# Side-chain chemistry of a minibinder against a Roseobacter DUF2218 protein

The target is a DUF2218 domain-containing protein from Roseobacter. Its site is a helical surface where lysines and arginines lie among histidines, glutamines and phenylalanines.

Target sequence: MDMSKLTGTFATPFAAKYMTQLCKHWAHKGAAEWTDTAGSVTLPFGHLSFQATEDRLMATVTLAEGSDATTAKEVMDSHLQRFAFREGFEQMQWADTG

Starting minibinder, 87 residues: PSEDEEIAAYVAELRRASEAASAKGFDTLWKLLKEESASFVRRFFRLAKETGAVSSDGATYFNALVDDLASEVGGIDADEFSIFSEN

Structure prediction before any mutation:
């Protein structure tokens, strides 16, 4: 069975900071691990995989069966809106790759 | 105004920003608080928690503010002041 995947990007010099904030936030809700450049979180709606470079945060969401892609995007975007409040973040640039 | 009065005013502003889930309100608090001493910021966080100033809608914004101020000001333990967020 193919798992749906979503890839989001956010151009920012603070990618590693936001990734760490996201992983820490979700650690009390599910399994989370992170390094200086990569992180992962397992949540009921799917698996989140992060890559942080000096200028970009990339998120890959692998949806669990039955989970809605629009809801997953909204969860990611709303959390980054809060952590990246100083940059006026609204949404990642999402690409559904299937 | 005394330091206590200034801290209470910032907590009132935090309550308003939190209830409105206002990114601009939190940015304003960041800009003001990053110029304060570590002692002032710690007292601000303590009063905010003691008075329940942070609504559920503002909790993640508040934790982001805690992280940023702990990094910028120094002498602040973010884990001491962060609150759990259900969202």
């Amino acid at each position: 069975m193919d798992m749906s995947k979503l890839t989001g990007t956010f151009a920012t010099p603070f990618a590693a900071k936001y990734m760490t904030q996201l992983c820490k936030h979700w650690a009390h809700k599910g399994a989370a691990e992170w390094t200086d450049t990569a992180g992962s979180v397992t949540l009921p709606f799917g698996h989140l995989s992060f890559q942080a470079t000096e200028d970009r945060l990339m998120a890959t969401v692998t949806l669990a069966e039955g989970s809605d892609a629009t809801t997953a995007k909204e969860v990611m975007d709303s959390h980054l809106q809060r952590f990246a409040f100083r940059e006026g973040f609204e949404q990642m640039q999402w690409a559904d790759t299937g | 105004p005394s330091e206590d009065e200034e801290i209470a005013a910032y907590v009132a502003e935090l309550r308003r920003a939190s209830e409105a889930a206002s990114a601009k309100g939190f940015d304003t608090l960041w800009k003001l608080l990053k110029e304060e001493s570590a002692s002032f910021v710690r007292r601000f966080f303590r009063l905010a928690k003691e008075t329940g100033a942070v609504s559920s809608d503002g909790a993640t914004y508040f934790n982001a503010l805690v992280d940023d101020l702990a990094s910028e000001v120094g002498g602040i333990d973010a884990d001491e002041f962060s609150i759990f967020s259900e969202n």

Every structure and outcome here is a prediction, and none rests on a binding measurement. The starting binder has no reliable placement on the target. It serves as the working design, on which changes are made until a better variant replaces it.

## Helix 4 and the tail

What happens if the binder takes tyrosine in place of Asp27 in helix 2, alanine and tryptophan in place of Asp67 and Asp68 in helix 4, and histidine in place of Ser85 in the tail loop? None of the old residues has an assignable partner. This design is predicted to bind more weakly and is set aside. Its placement is also uncertain, so contacts cannot explain the loss.

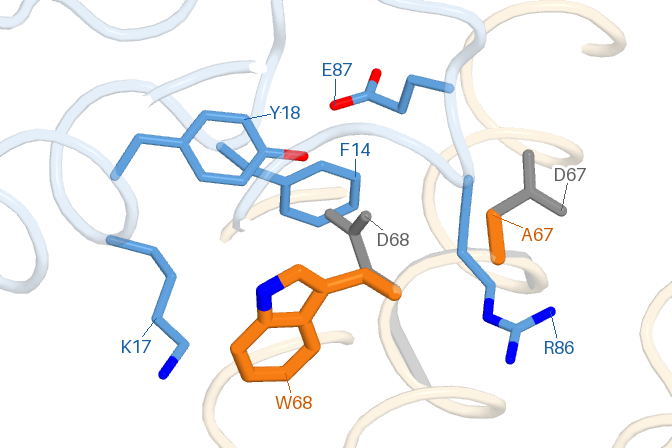
Tryptophan in place of Asp68 and alanine in place of Asp67, with the old binder overlaid on the new pose, old side chains gray, new ones orange, and target residues including Lys17, Tyr18 and Arg86 blue. Throughout, dashed lines are the polar contacts of just the one model drawn; the discussion ignores those that don't recur across predictions.

What about glutamine in place of Tyr61 and glutamate in place of Asp68 in helix 4, with histidine and proline in place of the tail's Phe84 and Ser85? The result is a predicted loss, and the start remains the working design. Neither has a defined interface, and no single change can be blamed.

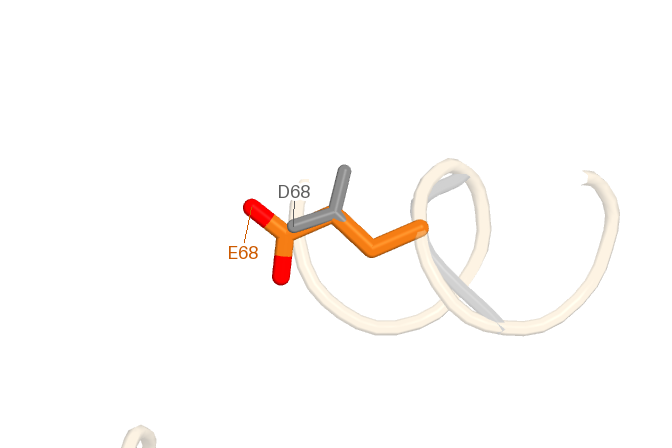
Glutamate in place of Asp68, with the old binder overlaid on the new pose and no target residue near enough to draw.

How does the binder fare with only aspartate in place of Ser71, a helix 4 residue with no established partner? It is predicted to bind more tightly and becomes the working design. It now has a definite placement, with Asp71 forming a salt bridge to the target's Lys17. That pairing of opposite charges probably helps locate the helix.

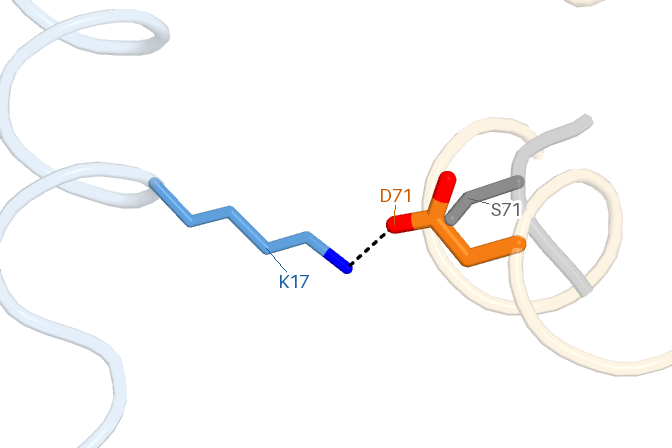
Aspartate in place of Ser71, with target Lys17.

## Where helices 2 and 4 meet the target

In helix 2, Ala23 grazes the target's Phe85 and Phe26 rests against it. In helix 4, Leu65 meets the same ring and Asp67 hydrogen-bonds to target Gln21. What follows from glutamate in place of Ala23, histidine in place of Phe26, methionine in place of Leu65 and glycine in place of Asp67? A large predicted loss follows, leaving no dependable placement. Polar groups may suit the ring poorly, and glycine can loosen a helix, but these effects cannot be separated.

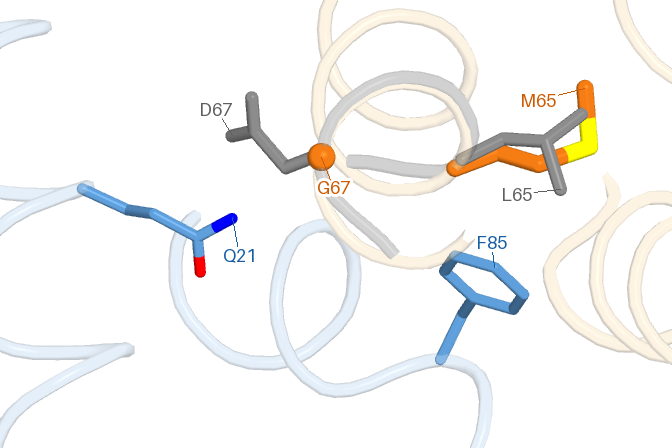
Glycine in place of Asp67 and methionine in place of Leu65, overlaid on the earlier design's pose, with target Gln21 and Phe85.

The binder's Asp27 only brushes target Phe85 and Arg86, so what does valine in its place do? The design is predicted to bind far more weakly, and its position becomes uncertain. Such faint contacts do not explain so large an effect, though valine's poor fit to helices may contribute.

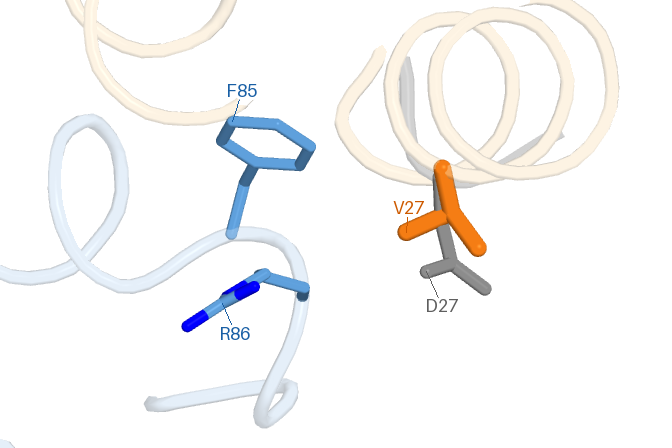
Valine in place of Asp27, with target Phe85 and Arg86.

And asparagine in place of Asp67, the hydrogen-bond partner of target Gln21? Predicted binding is weaker, with no settled interface. Asparagine has nearly the same shape and can still hydrogen-bond, which suggests that aspartate's charge or its strength as an acceptor matters here.

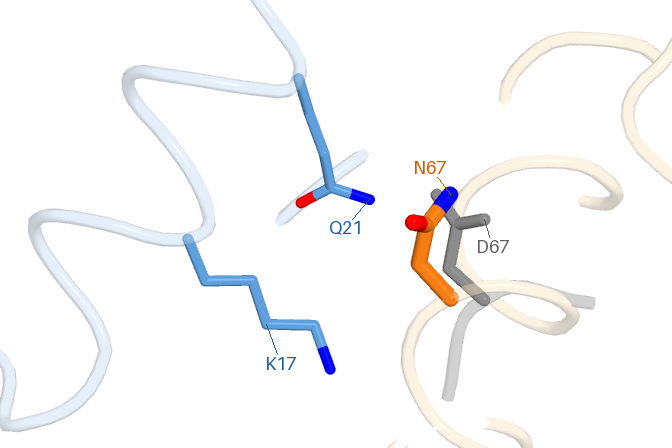
Asparagine in place of Asp67, with target Lys17 and Gln21.

Next along the helix, Asp68 forms salt bridges with target Lys17 and Arg86 and also lies against that arginine. What does asparagine in place of Asp68 bring? It brings a large predicted loss, and the binder can no longer be placed reliably. A neutral amide cannot form salt bridges, so the missing charge is the likely cause.

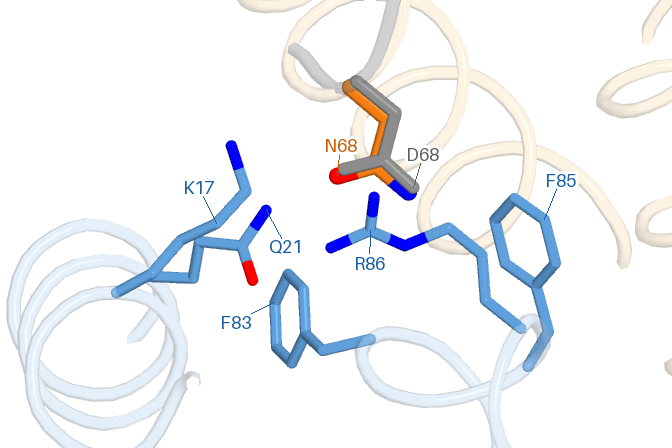
Asparagine in place of Asp68, with target Lys17, Gln21, Phe83, Phe85 and Arg86.

What if we combine tyrosine in place of Phe26, arginine in place of Asp71, phenylalanine in place of Glu86 and aspartate in place of Asn87? Phe26 touches target Phe85, Asp71 pairs with target Lys17, and the tail's Glu86 and Asn87 make backbone hydrogen bonds to target Lys29 and His79, respectively. The combination is predicted to bind much more weakly and has no clear placement. Arginine may repel the target's Lys17, although the other changes could share the blame.

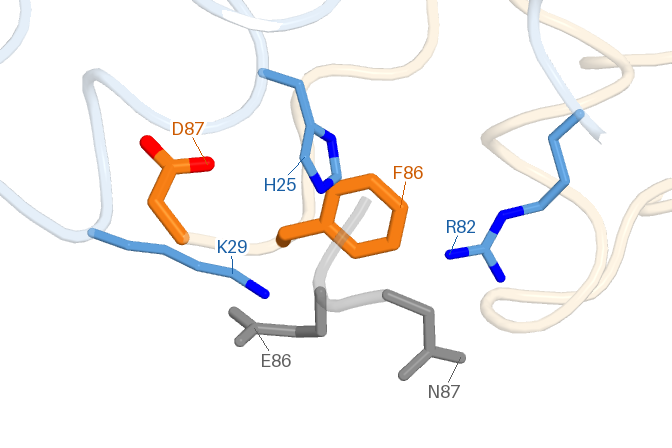
Aspartate in place of Asn87 and phenylalanine in place of Glu86, overlaid on the earlier design's pose, with target His25, Lys29 and Arg82.

How does leucine do in place of Asp68, the partner of target Lys17 and Arg86? The predicted loss is large, and no trustworthy interface remains. Leucine branches like aspartate but offers nothing to a positive charge, so, as with asparagine, the missing carboxylate seems responsible.

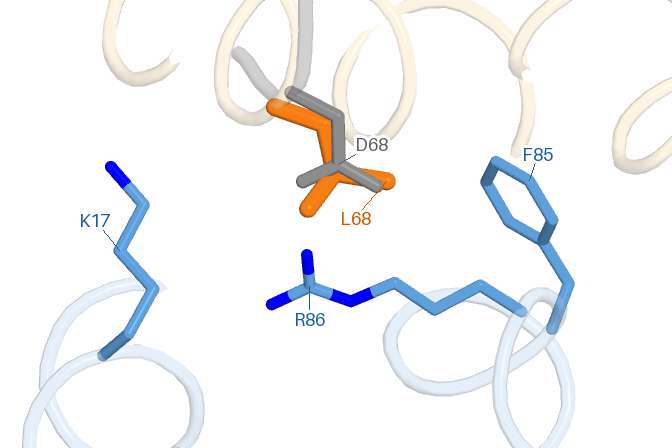
Leucine in place of Asp68, with target Lys17, Phe85 and Arg86.

## The early part of helix 4

The binder's Tyr61 lies against target Arg82 and Phe85. What comes of leucine in its place? This design is predicted to bind far more weakly and finds no firm position. A broad aromatic ring can probably cover the arginine and phenylalanine in a way that a smaller, branched side chain cannot.

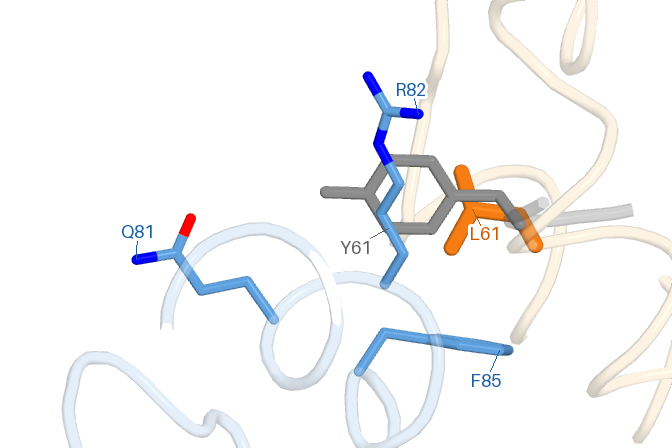
Leucine in place of Tyr61, with target Gln81, Arg82 and Phe85.

What about isoleucine in place of neighbouring Thr60, which sits against target Arg82 and Phe83? The predicted gain is large, and Ile60 joins Asp71 in the working design. It keeps those contacts and reaches target His25, while the binder's Asp27 settles closer against target Phe85. The larger, nonpolar side chain appears to fill this space better.

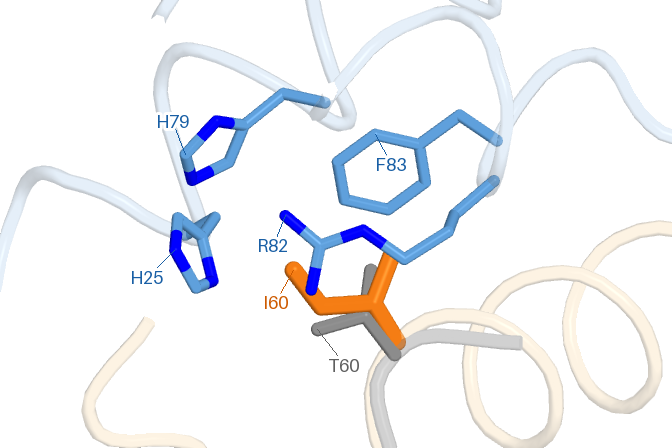
Isoleucine in place of Thr60, with target His25, His79, Arg82 and Phe83.

With Ile60 touching target His25, Arg82 and Phe83, what happens with valine in its place? Binding is predicted to be much weaker, and the placement becomes unreliable. Valine is also nonpolar but a carbon shorter, so reach probably matters. The contacts do not explain why similarly sized threonine supports a defined interface when valine does not.

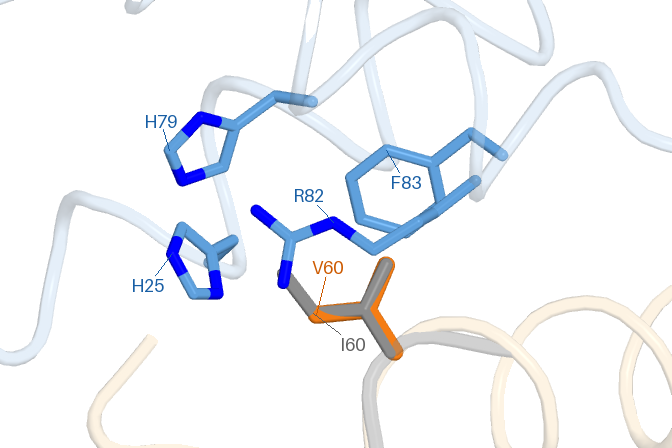
Valine in place of Ile60, with target His25, His79, Arg82 and Phe83.

## Helix 2 and the loops

What results from arginine in place of Asp27, together with three loop changes: aspartate in place of Glu35, leucine in place of Ser82 and tyrosine in place of Phe84? Beforehand, Asp27 touches target Phe85 and Phe84 touches target His28, while Glu35 and Ser82 have no lasting partner.

This variant is predicted to bind more tightly, and all four changes enter the working design. Arg27 lies along target Phe85 and Arg86 and hydrogen-bonds to the backbone of that phenylalanine. Tyr84 spreads across target Lys24, His25 and His28, Leu82 skims the same lysine, and Asp35 makes no steady contact. Meanwhile, Asp67 loses its packing against target Gln21, and the binder's Glu86 and Asn87 lose backbone hydrogen bonds to target Lys29 and Arg82. The longer reach of Arg27 and Tyr84 plausibly outweighs this, but neither is tested alone.

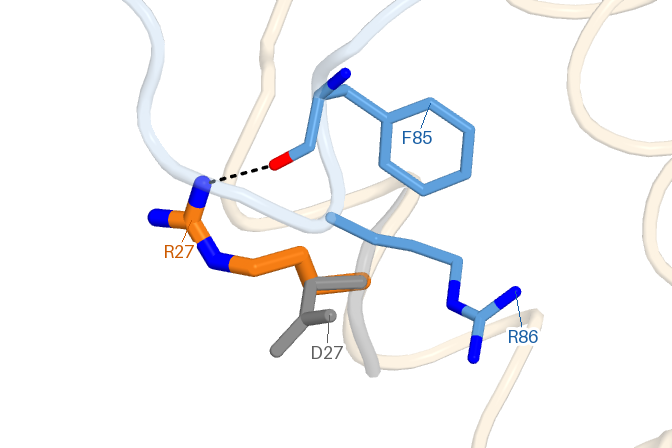
Arginine in place of Asp27, with target Phe85 and Arg86.

## Along the contact face of helix 4

In this setting, what is the effect of serine in place of Asp71, the salt-bridge partner of target Lys17? It is a predicted loss. Ser71 holds no steady contact, although the binder stays in place and its Asp67 packs against target Gln21 again. The bridge apparently still helps, even when the placement no longer depends on it.

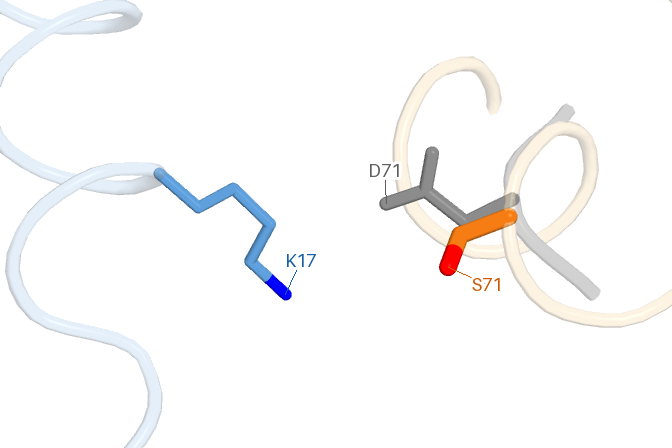
Serine in place of Asp71, with target Lys17.

What of glutamine in place of Leu65, which leans on target Phe85? The design is predicted to bind far more weakly. Gln65 still meets the ring, so the explanation probably lies in the kind of contact: a polar amide is costly to remove from water and makes a poorer neighbour for phenylalanine.

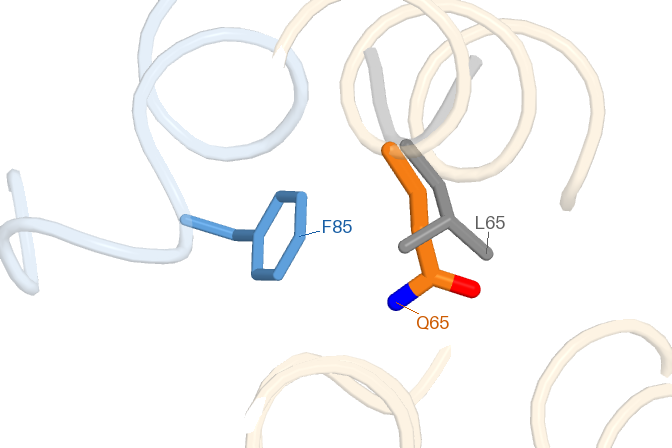
Glutamine in place of Leu65, with target Phe85.

Asp68 still pairs with target Lys17 and Arg86, so how does tyrosine fare in its place? The outcome is a large predicted loss, despite new contacts. Tyr68 hydrogen-bonds to the backbone of target Phe83, Phe85 and Arg86 and rests against the latter two. The binder's Trp30 and Asp71 gain packing against target Phe85 and Lys17, respectively, and its Glu72 forms a salt bridge with target Arg86. These additions apparently cannot repay the loss of Asp68's salt bridges and of binder Arg27's packing against target Phe85.

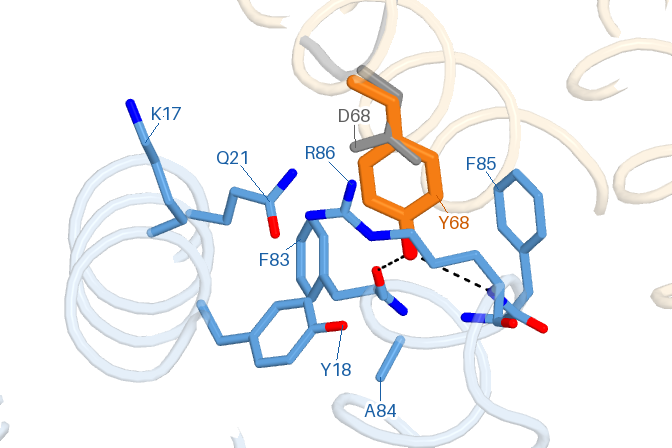
Tyrosine in place of Asp68, with target residues including Lys17, Phe83, Phe85 and Arg86.

Ile60 now nestles among target His25, His79, Arg82 and Phe83. What does glutamate do in its place? Predicted binding is much weaker, with no reliable placement. Despite the nearby arginine, this spot seems to favor nonpolar bulk, and burying a carboxylate there is probably costly.

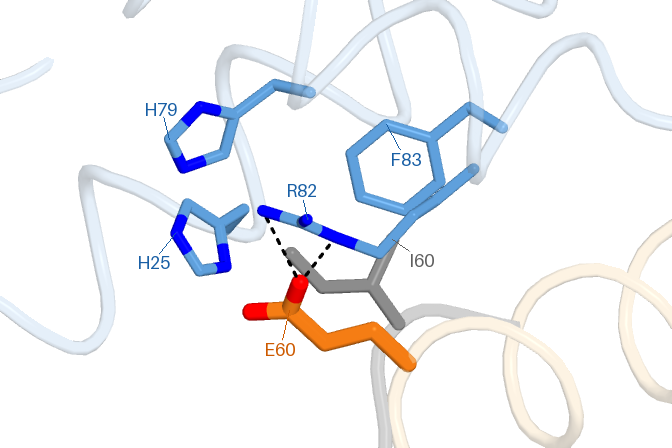
Glutamate in place of Ile60, with target His25, His79, Arg82 and Phe83.

And threonine in place of Asp71, the partner of target Lys17? This design is predicted to bind more weakly. Like serine, threonine keeps no consistent hold on the target, suggesting that a short, neutral side chain cannot stand in for the charge.

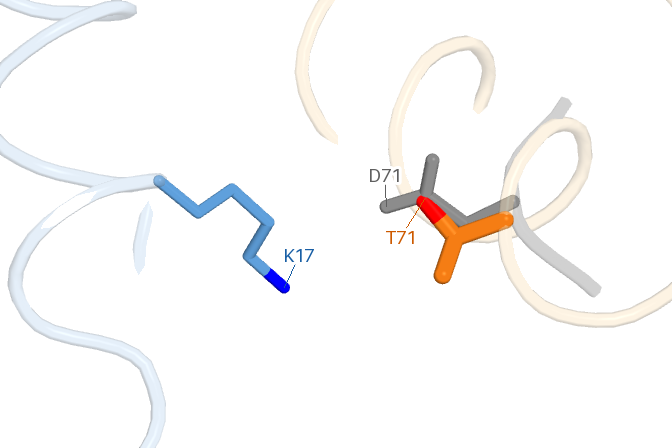
Threonine in place of Asp71, with target Lys17.

## The whole interface

The best design overall carries Arg27, Asp35, Ile60, Asp71, Leu82 and Tyr84. It is predicted to bind far more tightly than the start, through a confidently modelled interface.

Its sequence: PSEDEEIAAYVAELRRASEAASAKGFRTLWKLLKDESASFVRRFFRLAKETGAVSSDGAIYFNALVDDLADEVGGIDADEFLIYSEN

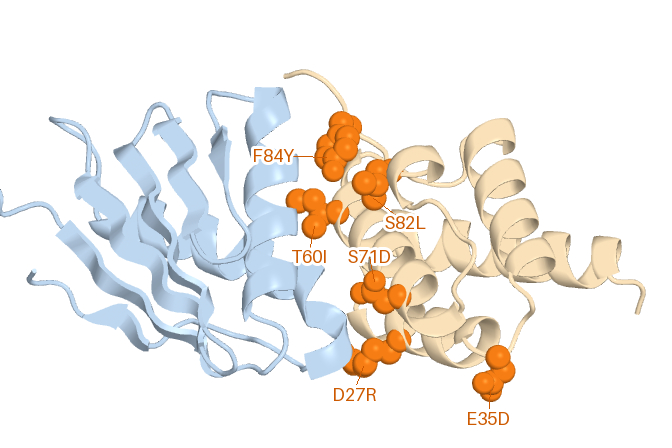
The whole final complex, with the target pale blue, the binder pale orange and side chains that differ from the start as orange spheres.

So what does this target want? The predictions favor a nonpolar centre, with the binder's Phe26, Tyr61, Ala64 and Leu65 gathered around target Phe85, and Ile60 filling the space among target His25, His79, Arg82 and Phe83. Single changes support an aromatic ring at binder position 61, a nonpolar side chain at 65 and isoleucine's size at 60.

Beside this centre, they favor aspartates on helix 4: Asp67 for target Gln21, Asp68 for target Lys17 and Arg86, and Asp71 for target Lys17. At the edges, the binder's Arg27 and Tyr84 are supported only as part of a group. Its Trp30 against target Arg86 and its Asp79 paired with target Lys24 appear in the model but are never varied.

The predictions argue against removing those helix 4 charges, putting polar side chains at binder positions 60 or 65, shrinking 60 or 61, and placing valine at 27. They favor well-matched charge and close nonpolar packing over simply adding contacts.